# A two-helix minibinder against a hemerythrin-like protein

The starting design was a 67-residue minibinder that laid two helices across a helical face of its target, a hemerythrin-like domain-containing protein from Burkholderiales. All structures and binding outcomes here were predicted by computation, and none was measured experimentally.

Target sequence: MPLQFWLSKISSGATYMDALHQDAVKVLLHLSTAVDREFHEGYNLLLRKVERVFRAEEQWMEEISFPELPHHREQHAQLLRTLYHGQSHINKGDTQFGRNIVEKLLPEWLILHGSTMDSALSRQLRITTLAI

Starting design: LIEDLKIMIKAIKKMIRFFKDKLKEGKKKGDEEDIKLYKERIKYLERLLKRVEKELKEEEEIEKKLQ

In silico complex, binder last:
């Protein structure tokens, strides 16, 4: 529910990225109901999709000279490190650790990330308005 | 902008809670590598929280003066 709200709110500023984000969200939602056998493979798939989304997003932000790109890169790096840590736990048989990340942490991270994007766009709009 | 900053603060606090809960679990199990990682995540999030809270106060002051 909070996830869908934030995707809706940022869609006007990052419509190009919407399809990539929605694809990752679909995998995330499927993981919440996956049995342990499927969860391990699905988590690895999610991690690969997240890496791809972050790479594309950073490229896009670089092309448009997005002013807060360094903060976005840091948020991406922090999540990836957390997801790799979760992967290590799942590889050792602690699948519940990975489920806790997917079910409790990732929704809040997506809210933080979307709100960070919205606030940066709001600041950019204010700067543009003052310059005119 | 103010609303976005408030939403960020709420999410950051929930993420800090997640890692604090995991830190408790790691300390009970003696998982030294996990404990170090959770402390690092909490520290990062607490710094981010302070920055966003400062920005919120500054934006609220700007809005007050325009009223």
């Amino acid at each position: 529910m909070p996830l869908q709200f934030w995707l809706s709110k940022i869609s006007s500023g990052a419509t190009y990225m919407d399809a990539l984000h929605q694809d990752a969200v679909k995998v995330l939602l499927h993981l919440s109901t996956a049995v342990d056998r499927e969860f391990h493979e699905g988590y690895n798939l999610l991690l690969r999709k997240v890496e791809r989304v972050f790479r594309a997003e950073e490229q896009w932000m670089e092309e448009i000279s997005f002013p807060e790109l360094p903060h976005h890169r840091e948020q991406h790096a922090q999540l990836l490190r957390t997801l790799y840590h979760g992967q290590s736990h799942i590889n050792k048989g602690d699948t519940q650790f990975g489920r806790n990340i997917v079910e409790k942490l990732l929704p809040e991270w997506l809210i933080l990330h979307g709100s960070t994007m919205d606030s940066a766009l709001s600041r950019q709009l204010r700067i543009t308005t003052l310059a005119i | 902008l103010i609303e976005d900053l408030k939403i960020m603060i709420k999410a950051i606090k929930k993420m800090i809670r997640f890692f604090k809960d995991k830190l408790k679990e790691g300390k009970k199990k003696g998982d030294e590598e996990d404990i170090k990682l959770y402390k690092e995540r909490i520290k990062y999030l607490e710094r981010l929280l302070k920055r966003v809270e400062k920005e919120l106060k500054e934006e609220e002051e700007i809005e007050k003066k325009l009223q």

The binder's Met8, Ala11, Ile12 and Met15 in helix 1, with Leu48 in helix 2, surrounded target Leu112, while its Phe18 and Phe19 met target Leu105. Helix 2 ran along the target from His89 to His71. Salt bridges joined binder Lys14, Glu55 and Glu59 to target Glu108, Arg123 and Arg126, respectively.

Each trial mutated the best binder so far, called the baseline, and was compared with it.

## 1. M8Y and K22S

Together, M8Y and K22S made predicted binding much weaker. In helix 1, Met8 had rested against target Leu112, Ser115 and Thr116; tyrosine kept Ser115 but otherwise met Phe5 and Ile111. Binder Lys22 had lain against target Phe97 and Asn100, whereas serine only grazed Phe97. Binder Leu1 also left target Ser119 and Ser122. Disturbed packing at either mutated site could explain the result.

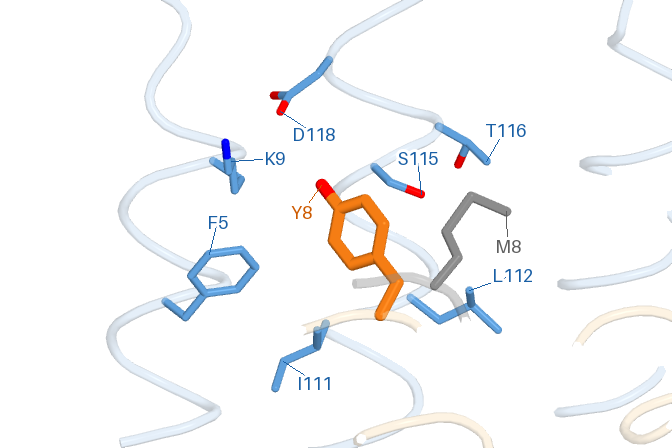
M8Y, with the old side chain in gray, the new one in orange and target residues, including Phe5, Ile111, Leu112 and Ser115, in blue. In every panel, a dashed line is a polar contact in that particular model; the text goes by what most predictions agree on, which may be fewer bonds.

## 2. L1Y and Y44L

Predicted binding was far weaker with L1Y and Y44L. The binder's N-terminal Leu1 had touched target Ser119, Ser122 and Arg123, and its Tyr44, in helix 2, had covered target Glu74 and Gln78. The variant could not be placed reliably, so its contacts offered no explanation.

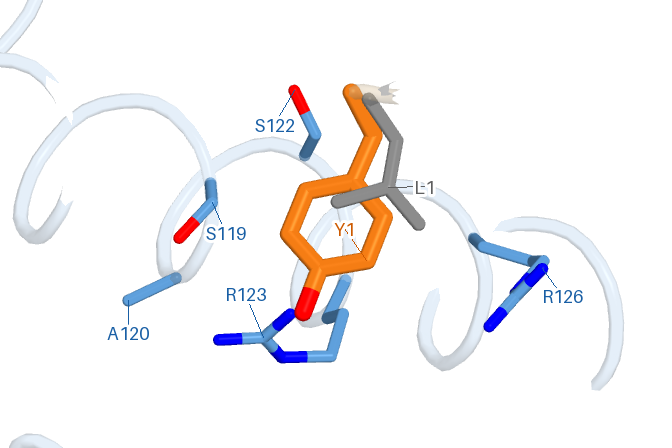
L1Y, overlaid on the baseline's pose, near target Ser119, Ser122 and Arg123.

## 3. M8Y and I12V

Pairing M8Y with I12V greatly weakened predicted binding. Both original side chains had pressed on target Leu112, and the variant's position on the target was uncertain. A second setback involving Tyr8 suggested that a rigid ring fitted poorly there, although that mutation was never tested alone.

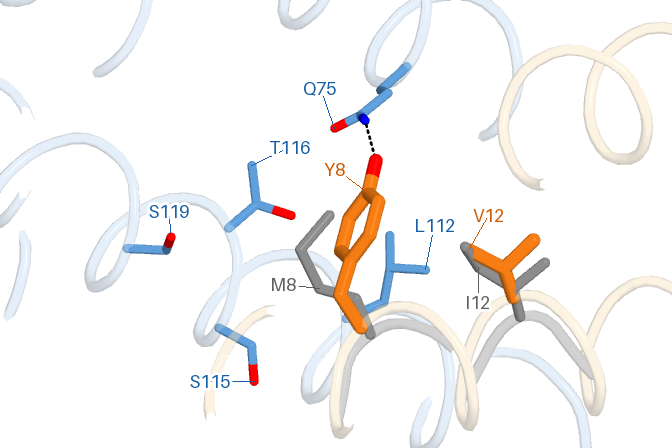
M8Y and I12V with target Gln75, Leu112, Ser115, Thr116 and Ser119.

## 4. F18D and Y38I

The combination of F18D and Y38I gave much weaker predicted binding. Binder Phe18 had spanned target Asn100, Ile101, Lys104 and Leu105, while Tyr38 in helix 2 had met target Phe97. No dependable arrangement emerged for the variant. A carboxylate beside nonpolar side chains may have been costly, but its effect could not be separated from the loss of the Tyr38 ring.

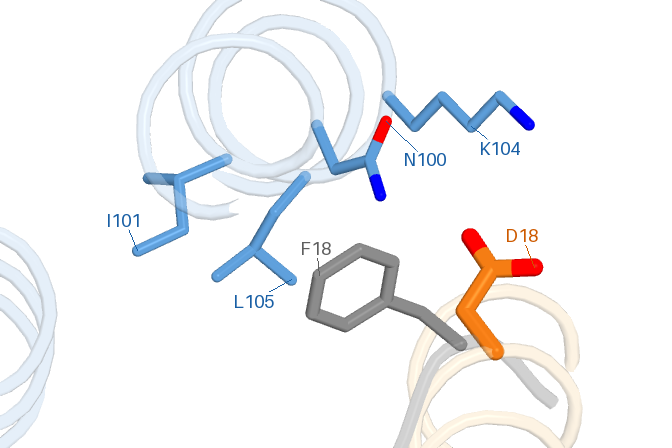
F18D, superimposed on the baseline's pose, beside target Asn100, Ile101, Lys104 and Leu105.

## 5. I7L and F18Y

With I7L and F18Y, predicted binding was again far weaker. In helix 1, Ile7 had only brushed target Ile111 and Ser115, whereas Phe18 had been well seated. Burying a new hydroxyl near target Ile101 and Leu105 was one possible cause, but the modelled complex was too uncertain to show this or to clear Leu7.

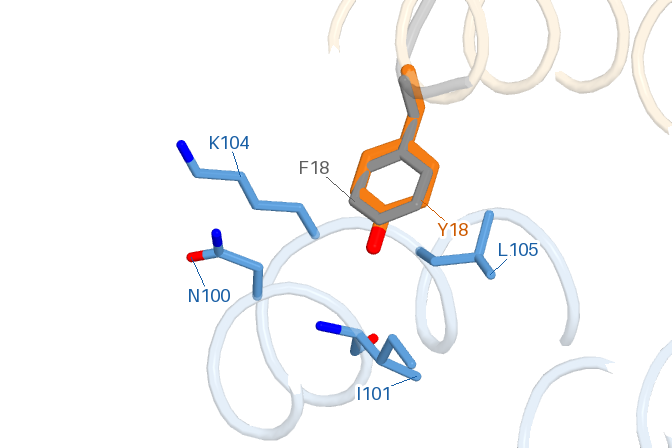
F18Y, laid onto the baseline's pose, with target Asn100, Ile101, Lys104 and Leu105.

## 6. K22Y

K22Y strengthened predicted binding and became the baseline. Like the lysine, the tyrosine lay against target Phe97 and Asn100, but it added a hydrogen bond to Asn100. A ring tipped with a hydroxyl probably suited this pairing of an aromatic and an amide better than a flexible, charged chain did.

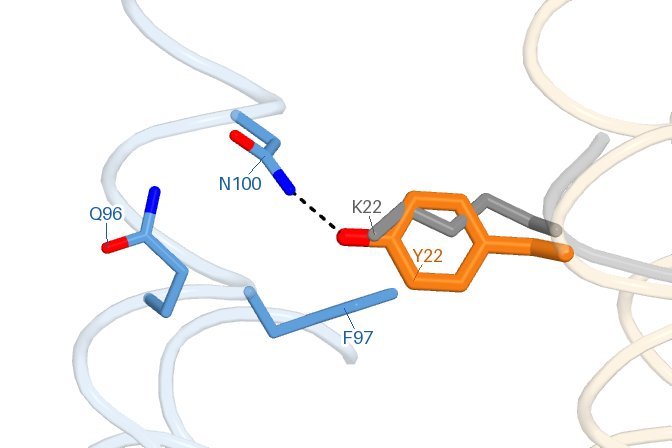
K22Y beside target Gln96, Phe97 and Asn100.

## 7. L37F and Y44W

Predicted binding grew stronger with L37F and Y44W, and both were carried forward. In helix 2, Leu37 had touched target His85; phenylalanine also reached Arg81 and Thr82. Binder Trp44 kept the tyrosine's contacts with target Glu74 and Gln78, extended to Gln75 and formed a hydrogen bond to Glu74.

The broader coverage apparently outweighed losses nearby, where binder Tyr38 left target His85 and binder Arg41 gave up a hydrogen bond to target Thr82. Neither mutation could be credited separately.

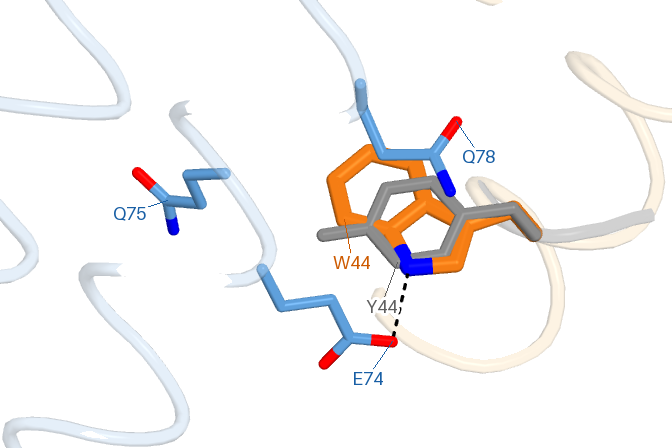
Y44W with target Glu74, Gln75 and Gln78.

## 8. M8Q

M8Q left predicted binding about the same and was not kept. Glutamine preserved the packing against target Leu112, Ser115 and Thr116 and added hydrogen bonds to Ser119 and the Ser115 backbone. Those bonds may merely have repaid the cost of stripping water from the amide. A flexible chain of about methionine's length seemed sufficient here.

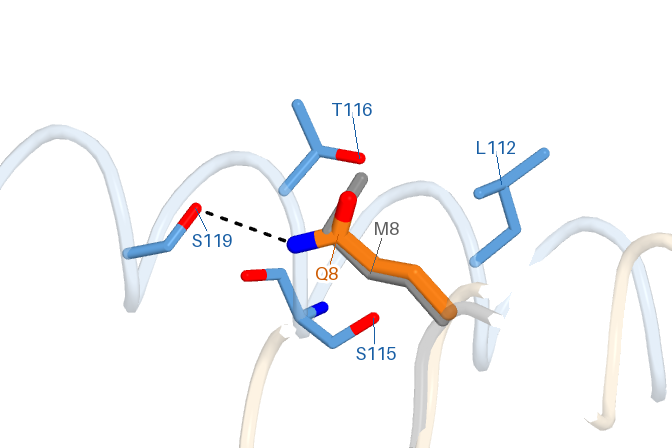
M8Q among target Leu112, Ser115, Thr116 and Ser119.

## 9. K24A

K24A made little difference to predicted binding, so the baseline stood. Neither lysine nor alanine at this helix 1 position had a lasting contact with the target. Binder Ile7 slipped away from target Ser115 without evident cost.

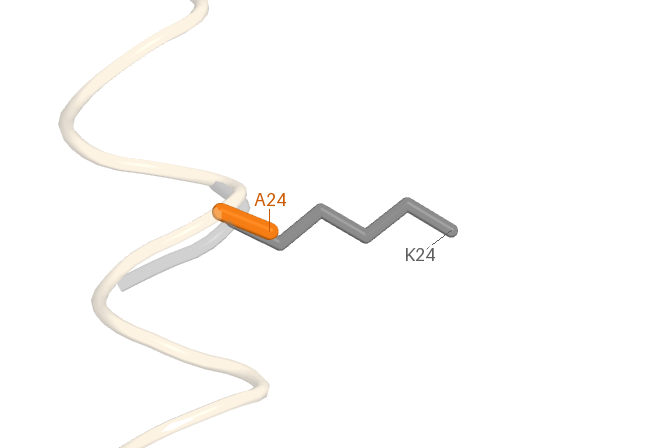
K24A, with no target residue close enough to be drawn.

## 10. I7T and R41M

Predicted binding was essentially unchanged by I7T and R41M, and neither was retained. Binder Thr7 touched target Ser115 as isoleucine had. In helix 2, Arg41 had hydrogen-bonded to target Gln78 while sitting near the positive charge of target Arg81; methionine simply leaned on Gln78. Relief from repulsion may have offset the lost bond.

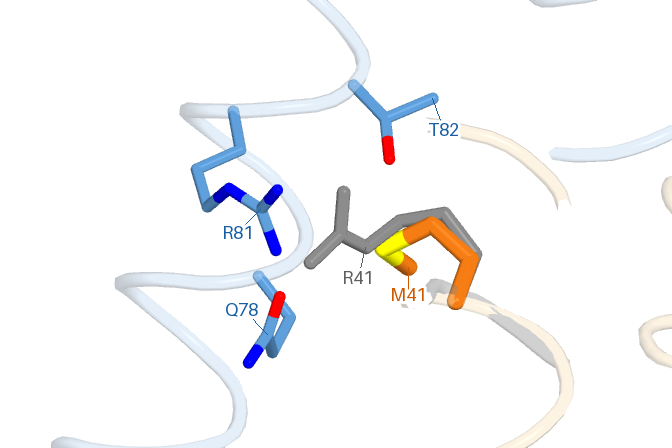
R41M near target Gln78, Arg81 and Thr82.

## 11. G26A

After G26A, predicted binding stayed level, and the baseline kept its glycine. This helix 1 position made no consistent target contact in either form. Alanine generally favors a helix more than glycine does, but neither that tendency nor a regained contact between binder Tyr38 and target His85 brought a clear benefit.

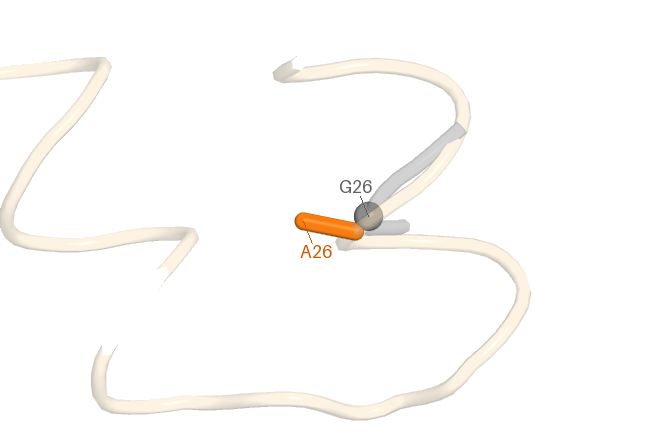
G26A, with no target residue within drawing distance.

## 12. M15L

M15L produced comparable predicted binding and was set aside. Leucine maintained methionine's contacts with target Leu105, Glu108 and Trp109 and added Leu112, while binder Arg51 came to rest on target His71. This largely nonpolar patch appeared to accept either hydrophobic side chain.

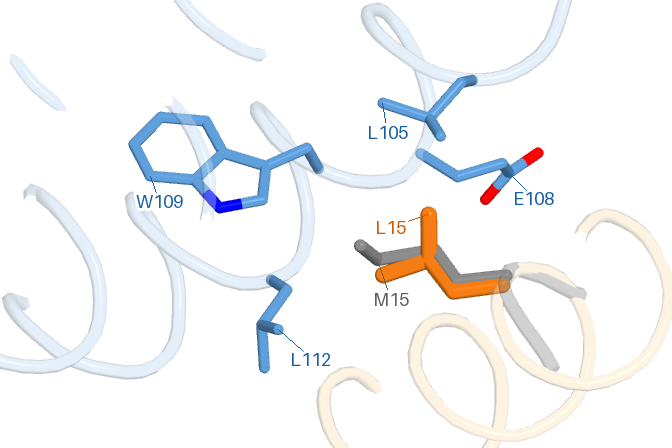
M15L amid target Leu105, Glu108, Trp109 and Leu112.

## 13. Y38F and R41M

Y38F with R41M scarcely altered predicted binding, and the baseline remained. Binder Phe38 stayed against target Phe97 and also touched His85, while binder Met41 again replaced the hydrogen bond to target Gln78 with packing. Both the tyrosine hydroxyl and the arginine charge seemed dispensable, at least in combination.

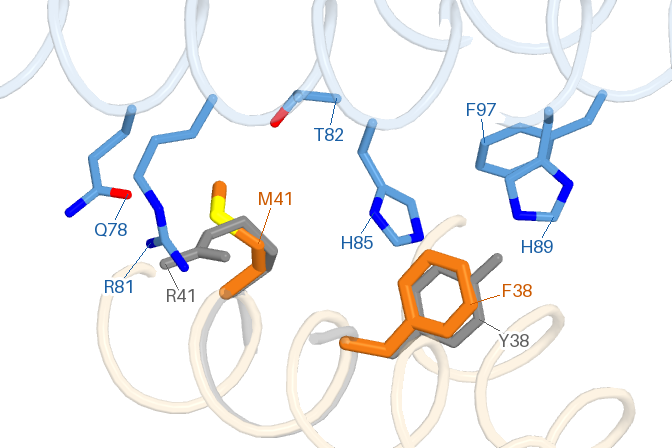
Y38F and R41M with target residues including Gln78, Arg81, His85 and Phe97.

## 14. A11N and F19H

Much weaker predicted binding followed A11N and F19H. In helix 1, Ala11 had nestled against target Ile111 and Leu112; asparagine kept Ile111 and hydrogen-bonded to Glu108 but lost Leu112. Binder His19 retained the phenylalanine's contact with target Leu105 but not Thr82.

Elsewhere, binder Phe18 parted from target Ile101, and binder Leu48 from target Leu112. Added polarity probably loosened the hydrophobic center of the interface, although each mutation's share was unknown.

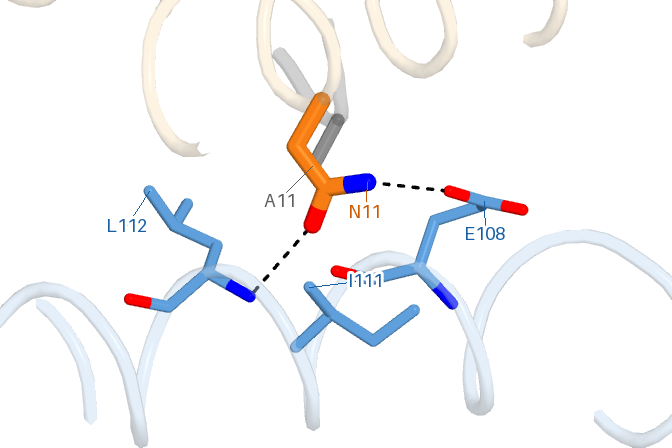
A11N beside target Glu108, Ile111 and Leu112.

## 15. F18I

Predicted binding held roughly steady with F18I, which was not adopted. Isoleucine still met target Lys104 and Leu105 but no longer reached Asn100 or Ile101. Meanwhile, binder Tyr38 gained packing and a hydrogen bond with target His85, perhaps in compensation. Set beside the aspartate and tyrosine variants, this suggested that nonpolar character mattered more than a ring, though those variants had carried second mutations on an earlier baseline.

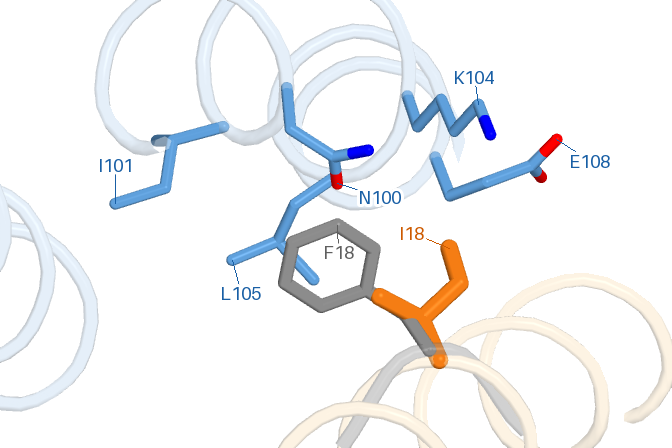
F18I with target Asn100, Ile101, Lys104, Leu105 and Glu108.

## 16. D34A

D34A made predicted binding far weaker. Asp34, in helix 2, had formed hydrogen bonds to target His85 and His89, whereas alanine made no persistent contact. At the other end of the interface, binder Asp4 lost its packing against target Asp118 and Ser119, and binder Ile7 left target Ser115, although binder Met15 gained target Leu112. Because the mutation stood alone, it pointed to the carboxylate as a likely anchor for helix 2.

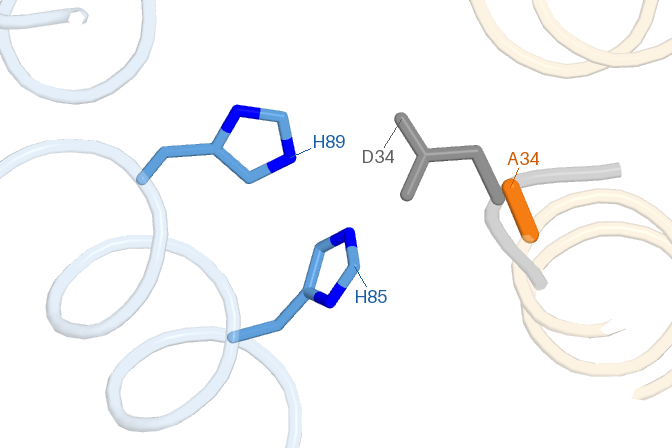
D34A opposite target His85 and His89.

## 17. L1M

L1M yielded stronger predicted binding and joined the baseline. Methionine touched the same target residues as leucine: Ser119, Ser122 and Arg123. Binder Asp4 ceased to pack against target Asp118 and Ser119, as did binder Ile7 against target Ser115. An unbranched chain may have settled more easily on this surface, but the contacts did not explain the gain.

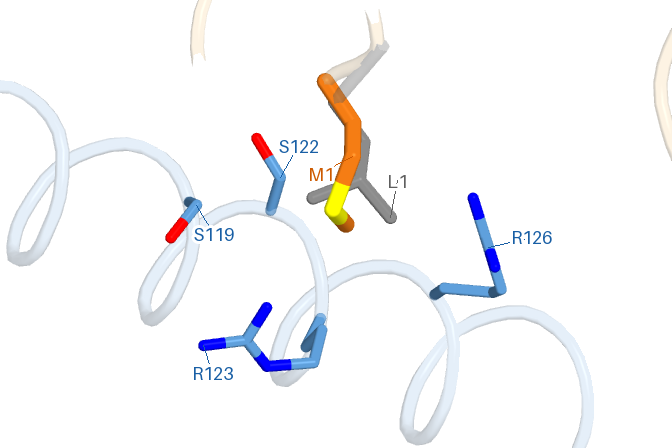
L1M near target Ser119, Ser122, Arg123 and Arg126.

## The final design

The best design carried L1M, K22Y, L37F and Y44W. Its predicted binding was much stronger than that of the starting design, and its interface was modelled with confidence.

Final sequence: MIEDLKIMIKAIKKMIRFFKDYLKEGKKKGDEEDIKFYKERIKWLERLLKRVEKELKEEEEIEKKLQ

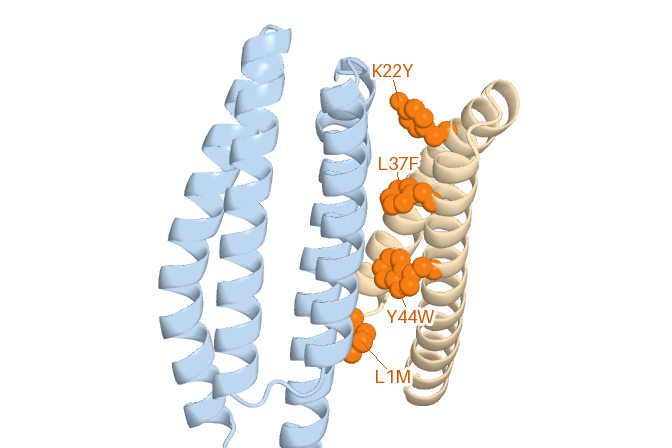
The whole final complex, with the target in pale blue, the binder in pale orange and the side chains changed by L1M, K22Y, L37F and Y44W as orange spheres.

## What this target wanted from a binder

The predictions favored a nonpolar center over target Leu105, Trp109, Ile111 and Leu112, supplied by binder positions 8, 11, 12, 15, 18, 19 and 48. Leucine could replace Met15, isoleucine could replace Phe18, and position 8, which also bordered polar target residues, accepted glutamine.

Around that center, they favored binder Asp34 bridging target His85 and His89, tyrosine at binder position 22 against target Phe97 and Asn100, and methionine at the N-terminus. The binder's Phe37 and Trp44 were favored as a pair along the target helix from Glu74 to His85. The salt bridges from binder Lys14, Glu55 and Glu59 persisted but were never tested.

The clearest change to avoid was trimming binder Asp34 to alanine. On the less certain evidence of paired mutations, the predictions also discouraged tyrosine at binder positions 1 and 8, more polar side chains at 11, 18 and 19, and smaller ones at 22, 38 and 44. An added hydrogen bond was no guarantee of stronger predicted binding; those that accompanied gains came from aromatic side chains that also preserved or extended the packing at their own sites.